The target is methylated-DNA--protein-cysteine methyltransferase from an Acidobacteriota bacterium.

Target sequence: MDDKPNASKARAGRPVVRFGSLETPIGSVFVAISNSGLFDVAFGVTNQVRYVARLGTRVERALPDRRAVSGVLDQLDSYFSGNVTRFSIPLDLRVPTDFTYRVLRNASRIPFGRTMSYGEIAKRVDSPCASRAVGGALGRNPLPIVIPCHRVIRGDGSIGGFTGGLDIKKHLLRLEGHLV

Starting minibinder sequence: DDDEFLSMEELRNLSKNAKALKKDSQERMDRKELLDLLKQAIDFIEEQFEKYKGEGGKSLSKEERKEFKKVLKEAKKAYKKVKKELEEEEEEE

Predicted structure:
């Protein structure tokens, strides 16, 4: 149990990333990879110029390169087609706090077709009274869909919040067989 | 929703990215995709600049107009360089 989360270390350099997009039932989904893995997943962005502008100071530069991201795009396409339940992609997860990193690590373990409550995640990160803080950490997820923050719902079964909007969260849950 | 205006910092980020695309590097680049990005950026920046000038739109300060022109100039320079490199690459087959 001596693991240091990568998120607890400040990174001195900004990565060079390669990016592309996929049209999906929830609109355009942009992805970017660094040399260390999947760095960013975004929806609600309609063109690559806006995507590059929004990556901004998080990256040293952004290079359009569909070939470089084709493996990620293929897995996303298969996910939206209902043909894949698990992503096999190395992650370059960069978040500012260890708490956020641990929340996202625990969310990443929720299987396709299953859900977990904010309170259950809070217990798993040894902060059982921190359900609101868990929601905040999930809202800062740079890798939505791949880290399945949409699978975290309220303890009463109601859907909870979602940074991309509830229509997208409902879509993802319905795709995974959840009755919402 | 595409009616969001780019901030001055976002424009500077586009300029920096365009400059980075021009410098020699060991990184592999897909020049056709680079030209597409640069063309779209040029068109988007020109369209946004025209929106500020037309229909009683928000006026730009002298500094903002200068920054728009600078970013556009850098994007056009990168576009020309990458286009020339792509033509040379295709001739080499």
């Amino acid at each position: 149990m001596d693991d240091k989360p990568n998120a607890s270390k400040a990174r001195a350099g900004r990565p060079v990333v390669r990016f592309g997009s996929l049209e999906t039932p929830i609109g355009s989904v942009f992805v970017a990879i660094s040399n260390s893995g999947l760095f960013d997943v975004a929806f609600g962005v309609t063109n690559q110029v806006r995507y590059v502008a929004r990556l901004g100071t998080r990256v040293e530069r952004a290079l359009p390169d569909r070939r470089a991201v084709s493996g990620v795009l293929d897995q996303l396409d298969s996910y939206f087609s209902g043909n894949v339940t698990r992503f096999s992609i190395p992650l370059d997860l960069r978040v500012p706090t260890d708490f956020t990193y641990r929340v996202l690590r625990n969310a990443s373990r929720i299987p396709f077709g299953r859900t977990m409550s904010y309170g259950e995640i809070a217990k798993r990160v040894d902060s059982p009274c921190a359900s609101r803080a868990v929601g905040g950490a999930l809202g800062r997820n740079p890798l939505p869909i791949v880290i399945p923050c949409h699978r975290v719902i309220r303890g009463d079964g109601s859907i909870g919040g979602f940074t991309g909007g509830l229509d997208i969260k409902k879509h993802l849950l319905r795709l995974e067989g959840h009755l919402v | 929703d595409d009616d969001e205006f780019l901030s001055m910092e976002e424009l500077r980020n586009l300029s920096k990215n365009a400059k980075a695309l021009k410098k020699d590097s060991q990184e592999r680049m897909d020049r056709k995709e680079l030209l597409d990005l640069l063309k779209q950026a040029i068109d988007f920046i020109e369209e946004q600049f025209e929106k500020y000038k037309g229909e009683g739109g928000k006026s730009l300060s002298k500094e903002e107009r200068k920054e728009f022109k600078k970013v556009l100039k850098e994007a056009k320079k990168a576009y020309k360089k990458v286009k020339k490199e792509l033509e040379e690459e295709e001739e080499e087959e």

Every structure and outcome here is a computed prediction, with nothing measured in the laboratory.

Trial 1. What do D2Q, E9D, E10S and E27D do to the starting binder?

Result: The variant scores far below it and has no reliable pose. Originally, loop residues Asp2 and Glu27 hydrogen-bond to target Thr46 and form a salt bridge with target Arg61, respectively. In helix 1, Glu9 grazes target Thr57 and Glu10 rests on target Ala53. Shorter side chains may fall out of reach, but no substitution is isolated.

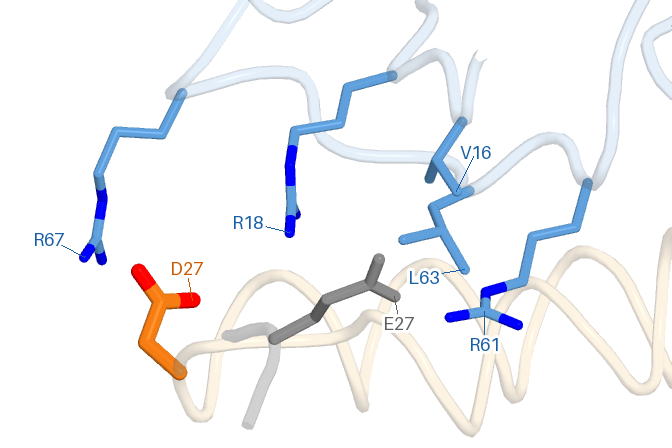
E27D overlaid on the earlier pose near target Arg18 and Arg61, with the old side chain gray, the new orange and target residues blue. These views use one predicted model apiece and draw its polar contacts as dashes; the description keeps to bonds found in a majority of the models.

Trial 2. How does the binder fare with L21F, K23R, L34M and Q40M?

Result: The modelled interaction gets weaker. Loop residue Arg23 gains a salt bridge to target Glu60, and Met34 in helix 2 adds packing on target Leu63. However, Phe21 in helix 1 leaves Leu63, and Met40 in helix 2 cannot keep glutamine's hydrogen bond to target Gln48. These losses may outweigh the gains.

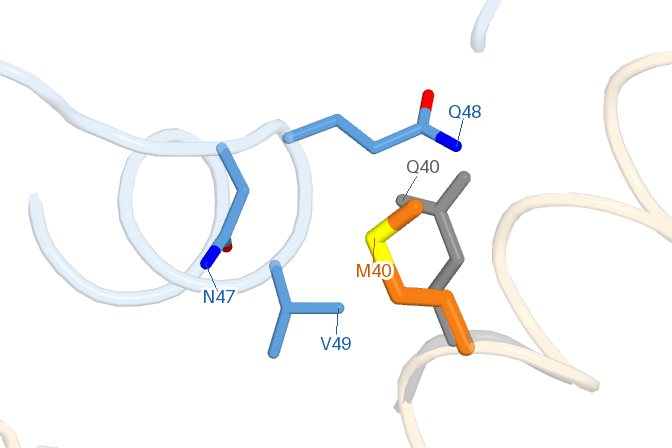
Q40M beside target Asn47, Gln48 and Val49.

Trial 3. What follows from E10D in helix 1 and A41R in helix 2?

Result: The pair is predicted to diminish binding sharply. No dependable pose remains. Ala41 normally sits against target Val49, where a long, charged arginine plausibly fits badly, though shortening binder Glu10 could also be responsible.

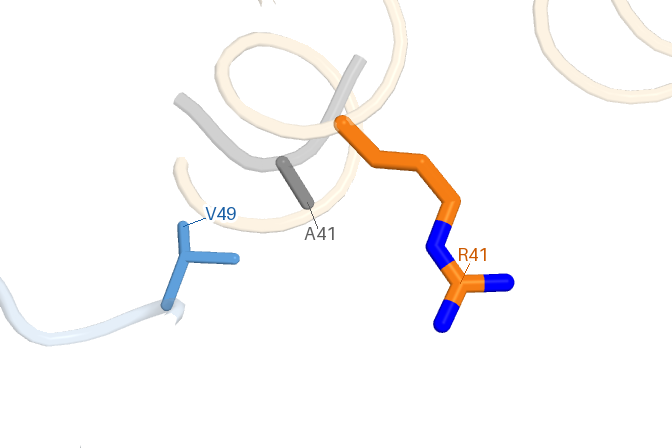
A41R overlaid on the earlier pose beside target Val49.

Trial 4. Where do E9R, E27Q, D30S and D36K leave the design?

Result: It scores far below the starting binder, which remains the working design. Neutral Gln27 loses the salt bridge to target Arg61, and Lys36 in helix 2 loses aspartate's hydrogen bond to target Gln48. Either could matter more than binder positions 9 and 30, which have little or no target contact before or after.

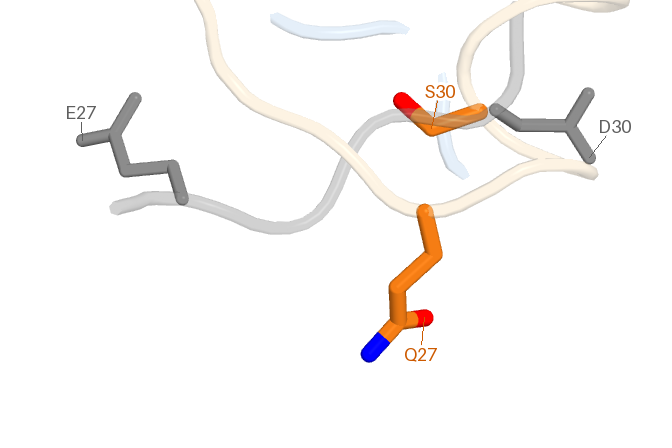
E27Q and D30S, with the old binder overlaid on the new pose and no target residue close enough to draw.

Trial 5. What happens with E4Q, R28Q, A41V and F44H?

Result: The variant scores about level and is not kept. Loop residues Gln4 and Gln28 preserve backbone hydrogen bonds with target Arg50 and Arg18. Replacing binder Arg28 removes both a salt bridge to target Asp65 and nearby like charges, effects that may cancel. In helix 2, Val41 and His44 still touch target Val49.

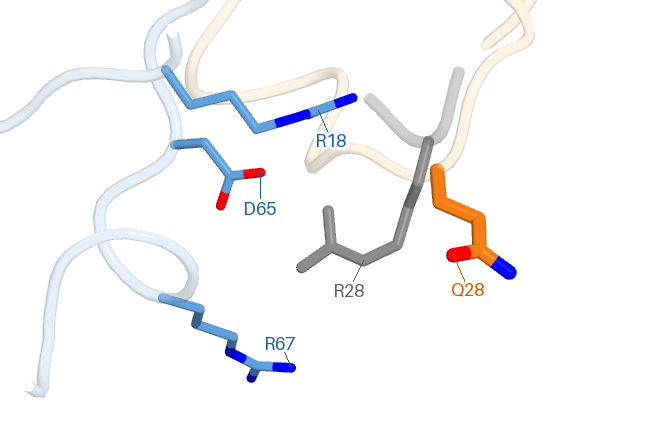
R28Q near target Arg18, Asp65 and Arg67.

Trial 6. What is the effect of L14Y, S25Y, R28Y and L34F?

Result: The modelled interaction gets much weaker, and the pose becomes uncertain. Leu14 in helix 1 ordinarily nestles against target Val49, Val52 and Ala53, where tyrosine may be too bulky. Rings also replace the binder's noncontacting Ser25, its Arg28, and its Leu34 beside target Pro64, so the cause is unresolved.

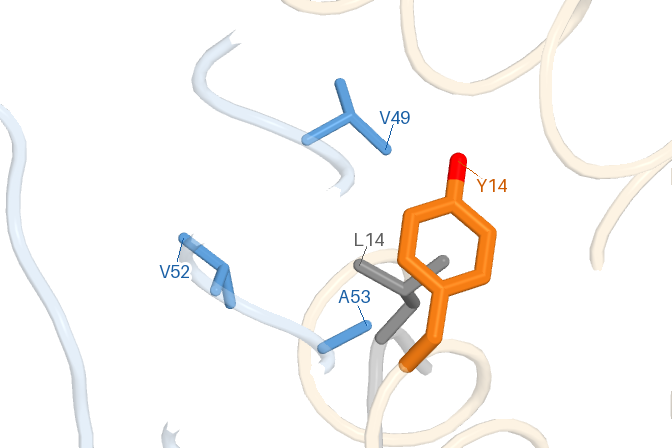
L14Y with target Val49, Val52 and Ala53.

Trial 7. How do E4M, L37F, Q40F and A41V compare?

Result: Predicted binding is essentially unchanged, and the working design stays. In helix 2, Phe37 keeps most of leucine's contacts but loses target Val49, which Val41 still touches. Phe40 trades the hydrogen bond to target Gln48 for broader packing, perhaps an even exchange. Met4 retains the backbone hydrogen bond with target Arg50.

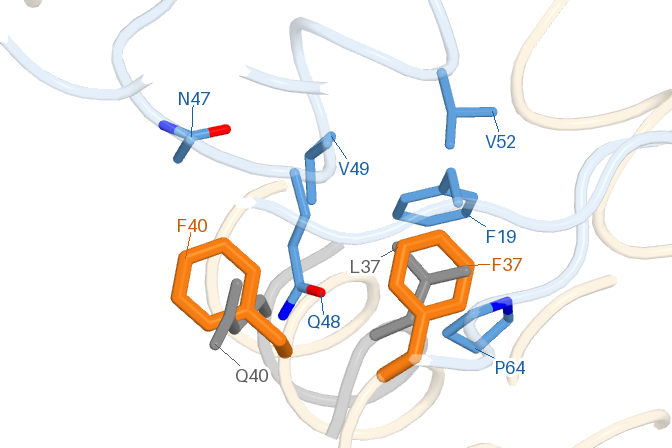
L37F and Q40F among target Phe19, Asn47, Gln48, Val49, Val52 and Pro64.

Trial 8. What comes of N17Q, A20L, E33G and F44M?

Result: The set is predicted to boost binding and becomes the working design. In helix 1, the longer Gln17 hydrogen-bonds to the backbone of target Glu60 as well as Ala62, and Leu20 gains a backbone hydrogen bond with target Arg61. In helix 2, Gly33 gives up glutamate's hydrogen bonds but removes a like charge near target Asp65, while Met44 exchanges target Arg50 for Asn47 and stays on Val49. Any of these could contribute.

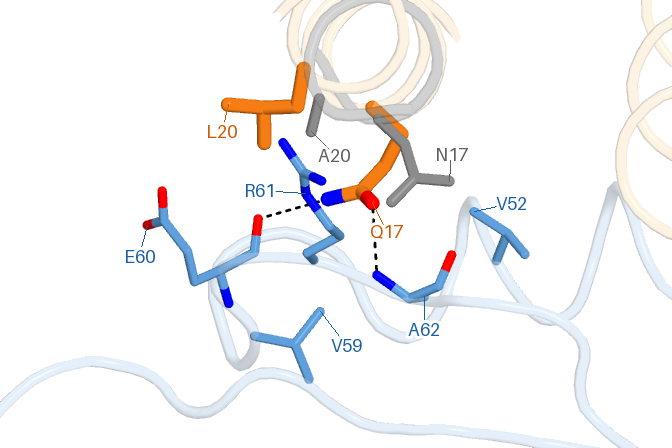
N17Q and A20L near target Val52, Glu60, Arg61 and Ala62.

Trial 9. What do E4Q and L20D do?

Result: The variant scores on a par with the working design and is set aside. Gln4 now only brushes target Arg50. Asp20 keeps the backbone hydrogen bond with target Arg61, suggesting that this bond does not require leucine.

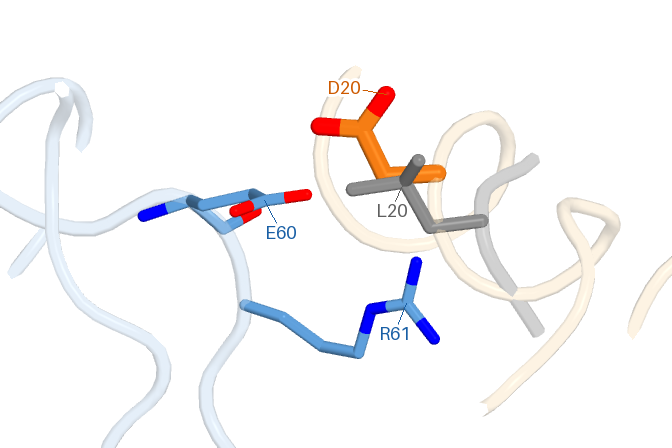
L20D beside target Glu60 and Arg61.

Trial 10. What happens with E27A and D36A?

Result: A large drop in binding is predicted. Ala27 loses the salt bridge to target Arg61 and packing on target Val16, while Ala36 cannot hydrogen-bond to target Gln48. As in trial 4, both acids go together, so their separate importance is unknown.

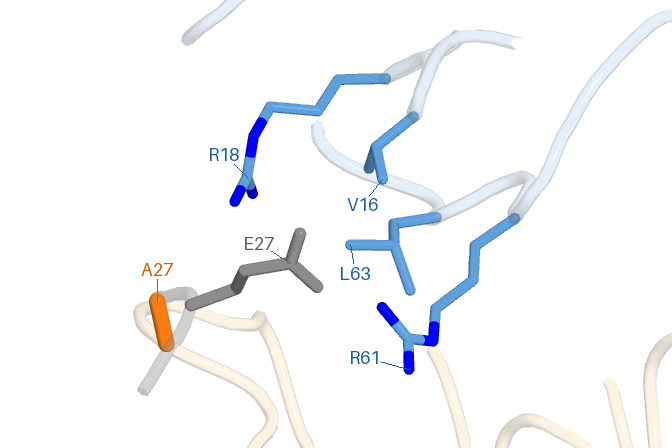
E27A near target Val16, Arg18, Arg61 and Leu63.

Trial 11. How does the design respond to E10W and D36N?

Result: It scores far below the working design, with no trustworthy pose. By now binder Glu10 forms a salt bridge with target Arg50, which tryptophan cannot make. Asn36 could in principle still hydrogen-bond to target Gln48, making position 10 the likelier cause, though this is untested.

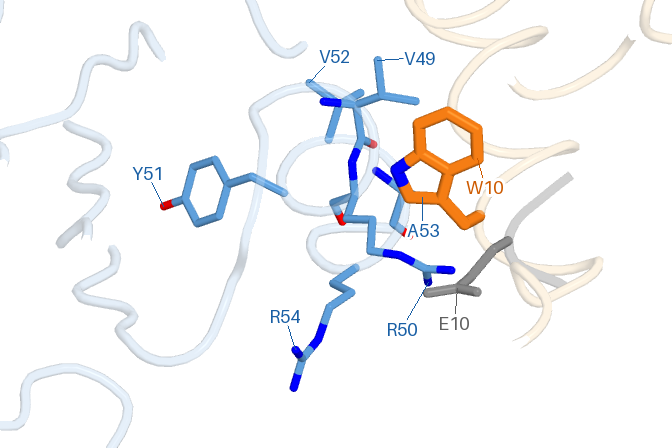
E10W overlaid on the earlier pose near target Arg50, Ala53 and Arg54.

Trial 12. What about the loop substitutions L6V and R28F?

Result: The modelled interaction becomes much weaker. The shorter Val6 largely loses leucine's packing on target Arg50. Phe28 rests on target Leu63 but gives up the bonds with target Arg18 and Asp65. Since glutamine is tolerated there in trial 5, the ring or the smaller residue 6 may matter more than the lost charge.

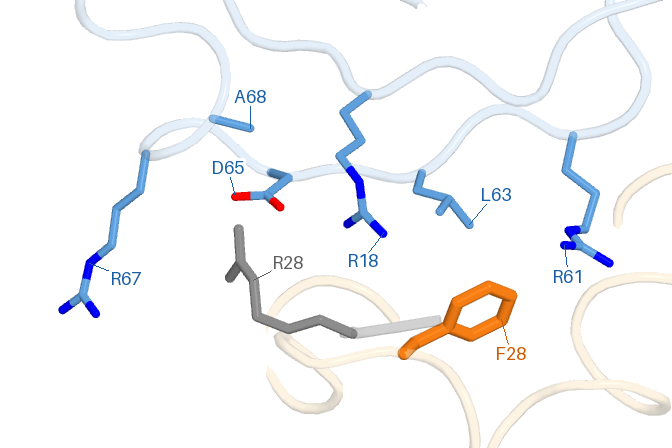
R28F near target Arg18, Leu63 and Asp65.

Trial 13. What do L14A and L20D bring to helix 1?

Result: They are predicted to diminish binding greatly, leaving no convincing pose. L20D is tolerated in trial 9, which points to L14A. Alanine probably leaves a gap against target Val49, Val52 and Ala53, where leucine fits.

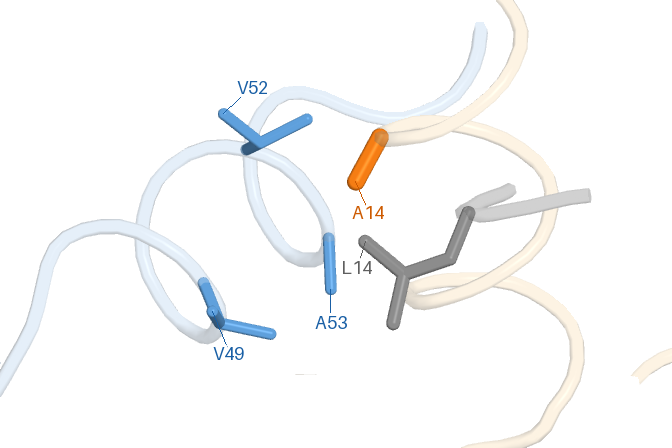
L14A overlaid on the earlier pose beside target Val49, Val52 and Ala53.

Trial 14. How do L6F and K16R fare?

Result: The modelled interaction gets stronger, and both are carried forward. Loop residue Phe6 packs on target Val49 as well as Arg50. In helix 1, Arg16 remains near the like charge of target Arg14 but adds hydrogen bonds to the backbone of target Gly56, Val59 and Glu60. Its guanidinium group plausibly suits these carbonyls better than lysine's single amine, although the credit cannot be divided between the substitutions.

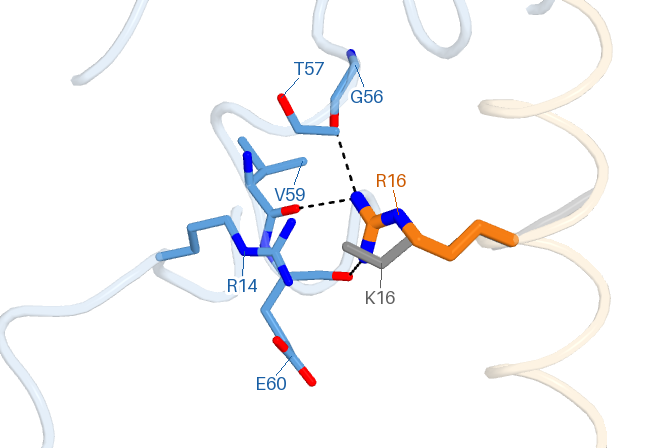
K16R near target Arg14, Gly56, Val59 and Glu60.

Trial 15. What follows from M29H in the loop and D43E in helix 2?

Result: The variant scores below the working design and is dropped. Met29 only grazes target Arg61, and His29, Asp43 and Glu43 make no lasting contact. The effect may be indirect, since binder Leu20 loses its hydrogen bond with target Arg61 and binder Arg28 its salt bridge to target Asp65.

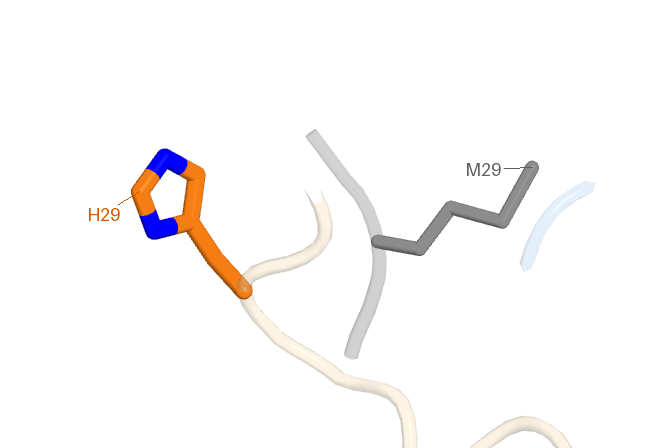
M29H, with the old binder overlaid on the new pose and no target residue close enough to draw.

The best design comes from trial 14. It carries L6F, K16R, N17Q, A20L, E33G and F44M, has a confidently predicted interface, and scores far above the start.

Final sequence: DDDEFFSMEELRNLSRQAKLLKKDSQERMDRKGLLDLLKQAIDMIEEQFEKYKGEGGKSLSKEERKEFKKVLKEAKKAYKKVKKELEEEEEEE

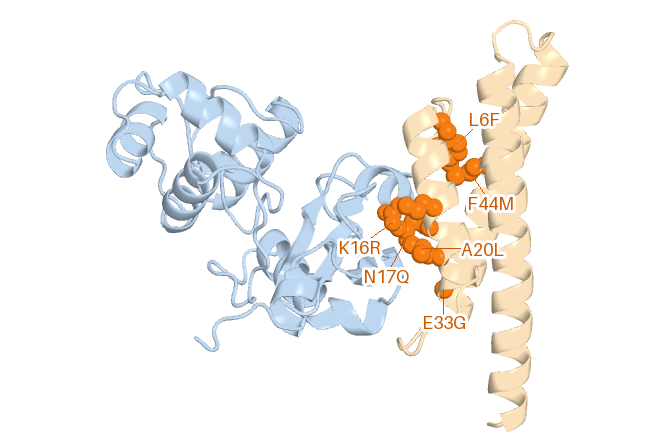
The final complex, with the target pale blue, the binder pale orange and side chains that differ from the start as orange spheres.

The predictions favor a binder that covers target Val49, Val52, Ala53 and Pro64 with nonpolar side chains: Phe6, Leu14, Leu34, Leu37, Ala41 and Met44. Around that patch, they favor long hydrogen-bond donors, Arg16 and Gln17, reaching the target backbone between Gly56 and Ala62, with Glu10 paired to target Arg50. Binder Glu27 and Asp36 also look worth keeping, although neither is among the final model's main contacts. Positions 4 and 20 appear more permissive.

Most of the evidence comes from combined substitutions, but the predictions argue against replacing the binder's acids at 10, 27 and 36, shrinking residue 6, putting alanine or tyrosine at 14, an aromatic ring at 28, or arginine at 41.